# Designing a minibinder against 4-hydroxy-3-methylbut-2-enyl diphosphate reductase

The target is 4-hydroxy-3-methylbut-2-enyl diphosphate reductase from Candidatus Cloacimonadota, an enzyme of isoprenoid precursor synthesis.

Target sequence: MQVFLAEHSGFCFGVRRAVKMAMEALNSGGEVCTYGELIHNPQIVQKLEQEGISVCYDIKNLKDKKVVIRSHGIAREDLEILKANGNIIIDATCPYVKRAQELVSSVKELPILIMGDPDHPEVQALLSYGGKQTRIIKPGEKPESQMWETLCIVSQTTQKLSNLQELVAQVLPHTLELRVFNTICNATTQRQEAALQLAKNSDLMIVIGGKHSANTRVLQELCKQVTSSFHIETAAELTPDLLNGAQNIGLAAGASTPENIIVEVYNQIFRIKGEPQSVQQIEEIPVYKEESC

Starting binder: MRGYDEDGNEYVELPLETKDEPTHAELMALVREAFAADPELEATYNEIVIRRRRDEDGYLTQAKVIGKDDDDDDDQ

The two are predicted to dock like this:
Amino acid sequence: MQVFLAEHSGFCFGVRRAVKMAMEALNSGGEVCTYGELIHNPQIVQKLEQEGISVCYDIKNLKDKKVVIRSHGIAREDLEILKANGNIIIDATCPYVKRAQELVSSVKELPILIMGDPDHPEVQALLSYGGKQTRIIKPGEKPESQMWETLCIVSQTTQKLSNLQELVAQVLPHTLELRVFNTICNATTQRQEAALQLAKNSDLMIVIGGKHSANTRVLQELCKQVTSSFHIETAAELTPDLLNGAQNIGLAAGASTPENIIVEVYNQIFRIKGEPQSVQQIEEIPVYKEESC
Amino acid sequence: MRGYDEDGNEYVELPLETKDEPTHAELMALVREAFAADPELEATYNEIVIRRRRDEDGYLTQAKVIGKDDDDDDDQ
């Protein structure tokens, strides 16, 4: 029996990096806190607090400490205050987010449309790097009618490409020079493609994540079109009948599925099959990779 | 068509017809073709620039893909 994990399953690179950096800061000694929640996952934030990494929202109380910057970034002004207060800054801002902030800053003298959710901390942080002509536009919102000599478009890193394409189509006729920056992460498309490729080489797919998670449901729908596929939330849902006779089992997980749940599912498969296989970390699970790309 | 802009950034100019304003779909098809021919460009590009210019020779629209400096990469 073989069990493979699809590429891009579970936590994205940025989330994994941020958690690793926070734990390394804690292990190096001294008091460690995050300014805001490190990632948007209450279970992980609670786990970090149990390990001794507190969350602080009041910037005035952050002096002479190790301060971990959240993966979504923070406002430019707040970073300056944290530095001025004598803190050791551990910048866990996702590299894709950091690049978007740098791009906004580099063209802040020009009109900028930031496409994203105004209530999301990433988008508010991007806005803080802009200038007087920087505005947020919601995905699917039509821009006000006006003409631009030069217009810059920056997107929240998790937005769909189709929303960006529509915005470009709306502004292009009104703009002499349109500058569209490469800030969207295609992790969603990559996750779907990886799951589909693994499904093509599997007798059974186990899709892991919340039953009401839209991205996870899409993975299940794609996999089910190719092979036998079941959507579970936890290892407790696995049964001998569900696994009956499968020899090549693929795992895929949505973007919000914690690593420990994926590990538990992997180990439970072997336990149900009566095979001596167990892993402690997601990195020990064989990852299916398409040859040559 | 590769070149360097005034700031020293490497770019690839997309082949466009000079007389008509291209649609978004046409521009994205050209971008996809450029990325298929040069996967390193897709992995590293910084921006797509579309300029609408008029002159007596019929040049209406210029589009190019501008790469970024690899030396400043964070962990990937």

The site centers on a target strand, E177 to F181, and the neighboring helix that carries L161, Q165, V168 and L172. The binder lays its third strand along that strand and its first helix beside that helix. The binder has 76 residues, so any higher residue number belongs to the target.

All structures and changes in binding described here are predictions, not measurements. Each mutant is built on and compared with the working design, the best one so far.

## The paired strands

The first mutant combines E47D and I50L. Binder E47 forms a salt bridge with target R179 and rests against F181, while I50 contacts L172 and L178 and pairs its backbone with L178. The mutant ranks far worse, and no reliable complex emerges. Aspartate shortens the reach toward R179, and leucine lacks the β-branching that suits a strand. Either could be responsible.

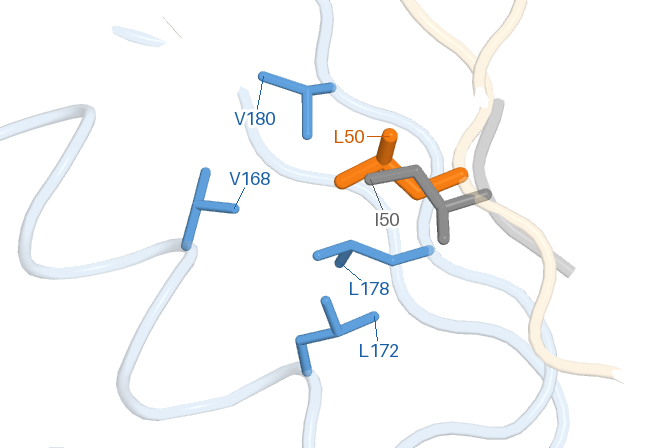
I50L near target V168, L172, L178 and V180, with the old side chain in gray, the new one in orange and target residues in blue. Only one of the repeated predictions is pictured each time, with dashes for its possible hydrogen bonds; some don't hold up in repeat predictions, and the text doesn't count them.

I50L appears again, now with R51K, which replaces an arginine that lies against target E177 and forms a salt bridge with it. This pair also underperforms badly in silico and yields no trustworthy pose. Lysine keeps the charge, so suspicion falls on the shared leucine, although arginine's particular geometry may matter too.

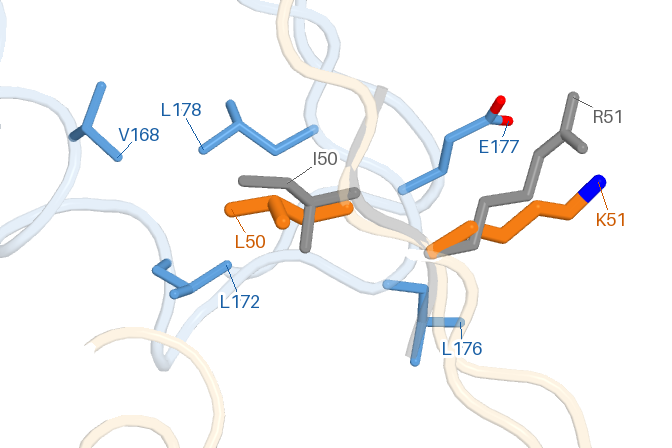
I50L and R51K with target V168, L172, L176, E177 and L178.

Next come L27I and I48W. Binder L27 only grazes target L172, and I48 makes a backbone hydrogen bond with V180. Affinity is expected to fall sharply, and the binder cannot be placed with confidence. Tryptophan may be too bulky to let the strands meet, though the helix mutation could contribute.

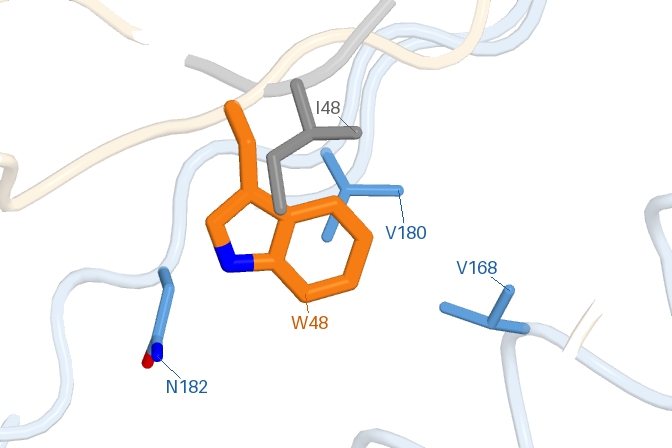
I48W near target V168, V180 and N182.

## The binder helix and the edges of the site

Q62I, in the binder's fourth strand, and D71N, in its acidic tail, change residues with no lasting target contact. The mutant ranks far better and becomes the working design. Neither new residue engages the target, but binder L27 now reaches P173, and V31 settles against Q165 and V168. Isoleucine may steady the binder's sheet and help seat the helix, or removing a negative charge may help. The contacts cannot separate these possibilities.

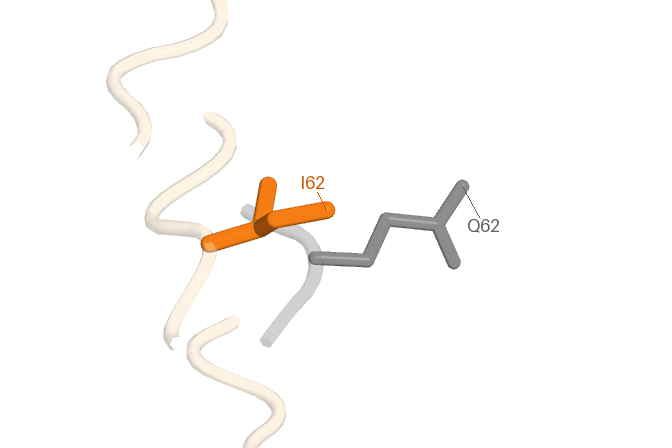
Q62I, with no target residue close enough to be drawn.

H24P replaces a helix residue resting on target A169, and Y45M replaces a tyrosine that packs against and hydrogen-bonds to N182. Together they are expected to reduce affinity. Both positions lose contact, and binder L27 leaves L172, although M28 and V31 gain contacts along the target helix. Proline may alter the start of the binder helix, while methionine lacks tyrosine's ring and hydroxyl.

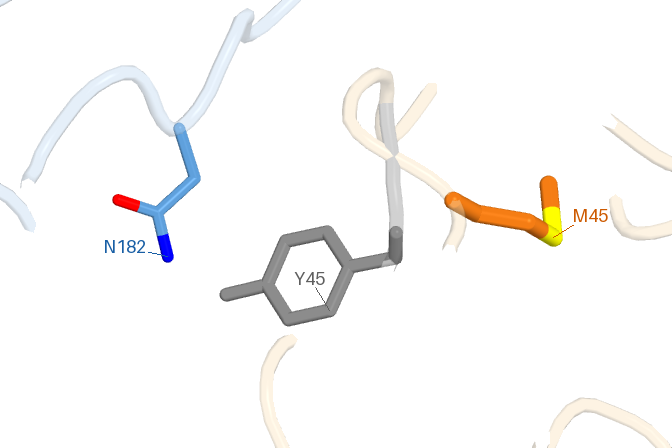
Y45M beside target N182.

R32E reverses the charge of a helix residue that brushes target Q165, and D75E lengthens a tail residue with no steady partner. The mutant ranks worse. E75 finds a hydrogen bond to target Y96, but E32 makes no stable contact, and the binder helix loses its L27–P173 and V31–Q165 packing. Negative charge may be unwelcome near a target helix that carries E166.

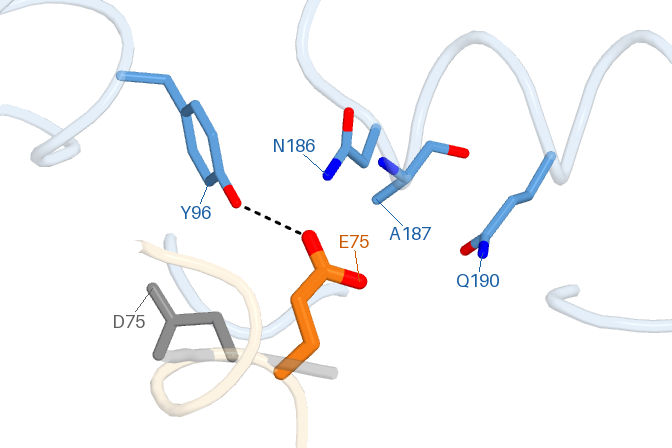
D75E near target Y96, N186, A187 and Q190, with the old binder overlaid on the new pose.

F35Y is tested with I50R. Binder F35 nestles among target L161, L164, Q165 and N182, while I50 lies against L172 and pairs with L178. A large loss of affinity is predicted, with no dependable pose. Both mutations bring polar groups into hydrophobic packing, where burying a hydroxyl or a charge is probably costly.

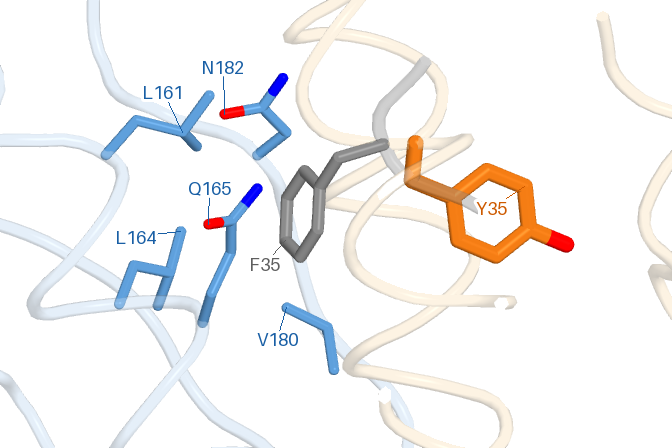
F35Y overlaid on the working design's pose, among target L161, L164, Q165, V180 and N182.

E47S alters the glutamate that bridges to target R179 and packs against R179 and F181, and K68N changes a lysine in glancing contact with R99. The pair falls far below the working design in silico. S47 still touches F181, but its salt bridge is gone, and N68 has no steady partner. A new salt bridge from binder D69 to R99 does not make up the difference. Losing the R179 pairing is a plausible cause, though it is not isolated.

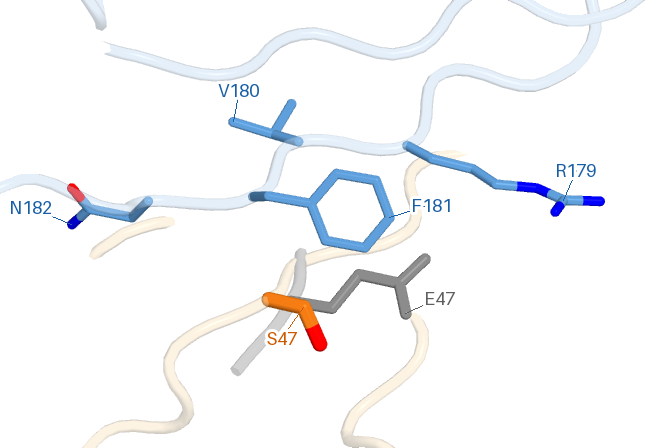
E47S with target R179, V180, F181 and N182.

L27Y enlarges the helix residue lying on target L172 and P173, and is paired with D75E in the unengaged tail. Predicted affinity is essentially unchanged, so the working design stays. Y27 covers the same residues, suggesting room for a ring here, and E75 makes no lasting contact. D75E's presence in this neutral mutant points tentatively to R32E as the earlier liability.

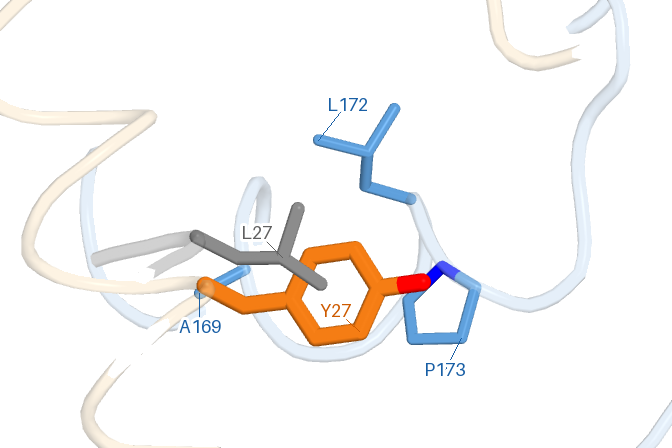
L27Y with target A169, L172 and P173.

## Along the binder's third strand

Y45D and R51N change opposite ends of the strand, where tyrosine packs against and hydrogen-bonds to target N182 and arginine pairs with E177. The mutant underperforms in silico. D45 loses contact, and N51 only skims L176 and E177. Both side chains are probably too short to replace the originals, and asparagine cannot form a salt bridge.

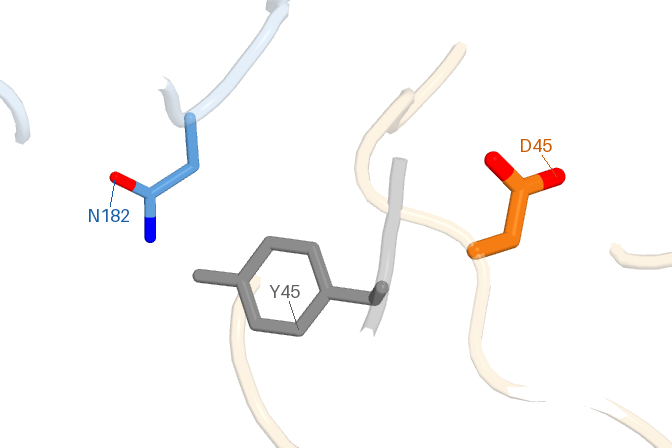
Y45D beside target N182.

Y45L changes the same N182-binding tyrosine, alongside I48D at the position whose backbone pairs with target V180. This mutant ranks far worse and has no credible bound arrangement. Aspartate is a poor strand former and would put charge near hydrophobic V180. Since the other Y45 mutants still dock, I48D is the likelier cause.

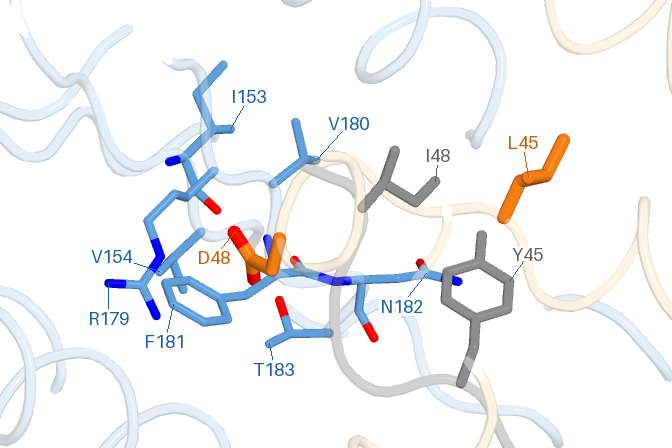
I48D and Y45L overlaid on the working design's pose, near target I153, V154 and R179 to T183.

F35Y returns with E47K, changing the ring held by target L161, L164, Q165 and N182 and the glutamate paired with R179. The pair is expected to reduce affinity greatly, and its placement is unresolved. Lysine would face a like charge in R179, and the tyrosine hydroxyl may not fit. Both F35Y mutants carry another disruptive candidate, so the hydroxyl's own cost remains uncertain.

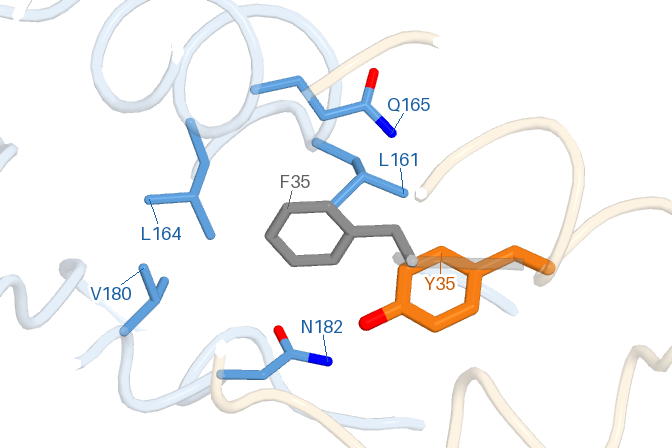
F35Y overlaid on the working design's pose, with target L161, L164, Q165, V180 and N182.

## Around target R99

E21A changes a binder loop residue with no regular target contact, and K68R changes the lysine that grazes R99. The result ranks far below the working design. Neither new residue holds the target, the pose shifts, and binder L27 and V31 lose their packing on P173, Q165 and V168. An indirect effect on the binder's fold is possible, but the contacts do not explain the shift.

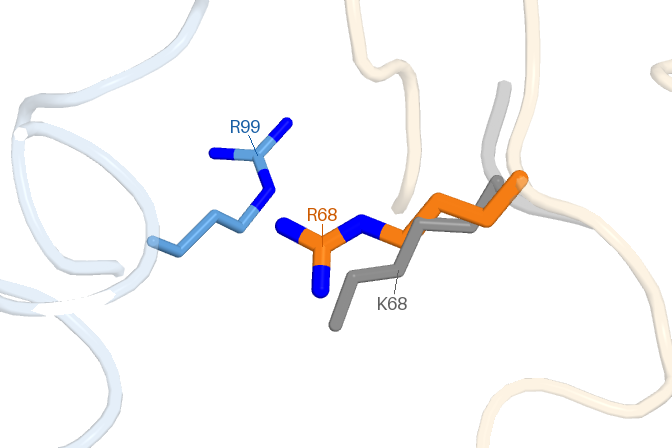
K68R near target R99.

N46H is combined with D75N. Binder N46 hydrogen-bonds to target R99 and pairs its backbone with N182, whereas D75 has no steady contact. The mutant is expected to enhance affinity and becomes the working design, keeping Q62I and D71N. H46 only lightly touches V180, F181 and N182. Binder Y45 trades its packing on N182 for R99, M28 gains Q165, and V31 gains A169. Those helix contacts also appear in poorer mutants, so they cannot explain the gain alone. The rearrangement near R99 or the less acidic tail may contribute.

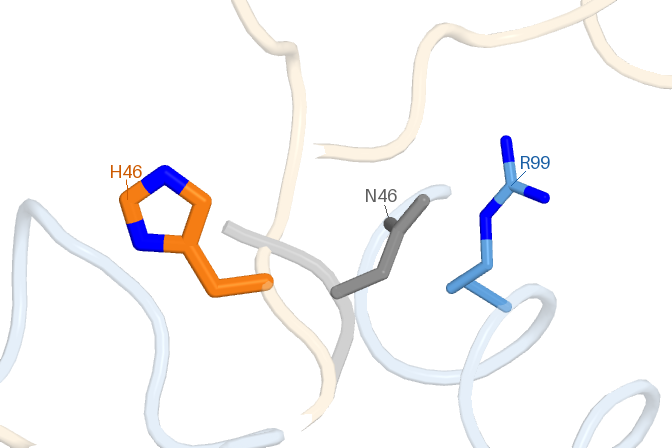
N46H near target R99.

## The target's P173 loop and the binder's tail

R51G removes the side chain paired with target E177. It comes with R52Y, at an arginine that hydrogen-bonds to the backbone of L172, P173 and T175, packs against L172 and P173, and pairs its own backbone with L176. The mutant underperforms by a wide margin in silico. Y52 keeps the packing and backbone pairing but loses the other hydrogen bonds, and G51 merely brushes L176. Arginine probably suits the carbonyls exposed where the target helix ends, and glycine may also loosen the binder strand.

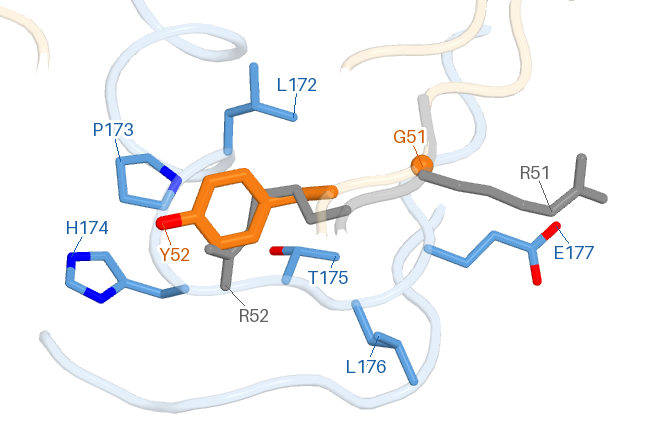
R52Y and R51G with target L172 to E177.

R32F and D74F put rings at the helix position skimming target Q165 and at a tail position without steady contact. The ranking is about level, and neither is carried forward. F32 packs against Q165, and F74 against P95 and Y96. These peripheral contacts may be too exposed, or the tail too flexible, to yield a net gain.

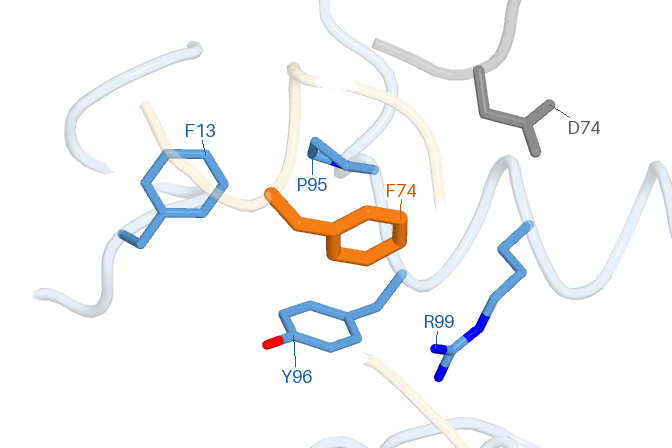
D74F near target F13, P95, Y96 and R99, with the old binder overlaid on the new pose.

## What the predictions favor

The best design overall carries N46H, Q62I, D71N and D75N. It ranks far better than the starting binder and has a confidently modelled interface.

Final binder: MRGYDEDGNEYVELPLETKDEPTHAELMALVREAFAADPELEATYHEIVIRRRRDEDGYLTIAKVIGKDDNDDDNQ

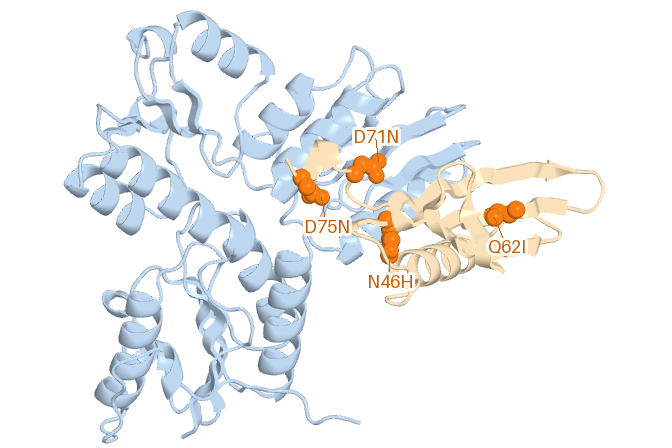
The final complex, with the target in pale blue, the binder in pale orange and side chains that differ from the start as orange spheres.

The predictions favor a binder strand paired with target L176, L178 and V180. They support isoleucine at binder positions 48 and 50, glutamate at 47 for target R179, arginine at 51 for E177, and arginine at 52 for the backbone around P173. Binder Y45 is worth keeping and ends up against R99 and L103.

On the binder helix, hydrophobic L27, M28, V31 and F35 cover the target from L161 to P173. Phenylalanine is the safer choice at 35, while 27 appears to accept tyrosine and 32 phenylalanine. Both improvements remove an aspartate from the tail, though each comes with another mutation.

Because every mutant changes two residues, individual assignments remain inferences. The predictions argue against charge or extra bulk at 48, replacing I50 even with leucine, shortening or reversing the charged side chains at 47 and 51, and losing arginine at 52. They also advise caution with proline at 24, acid at 32, and changes to E21 or K68.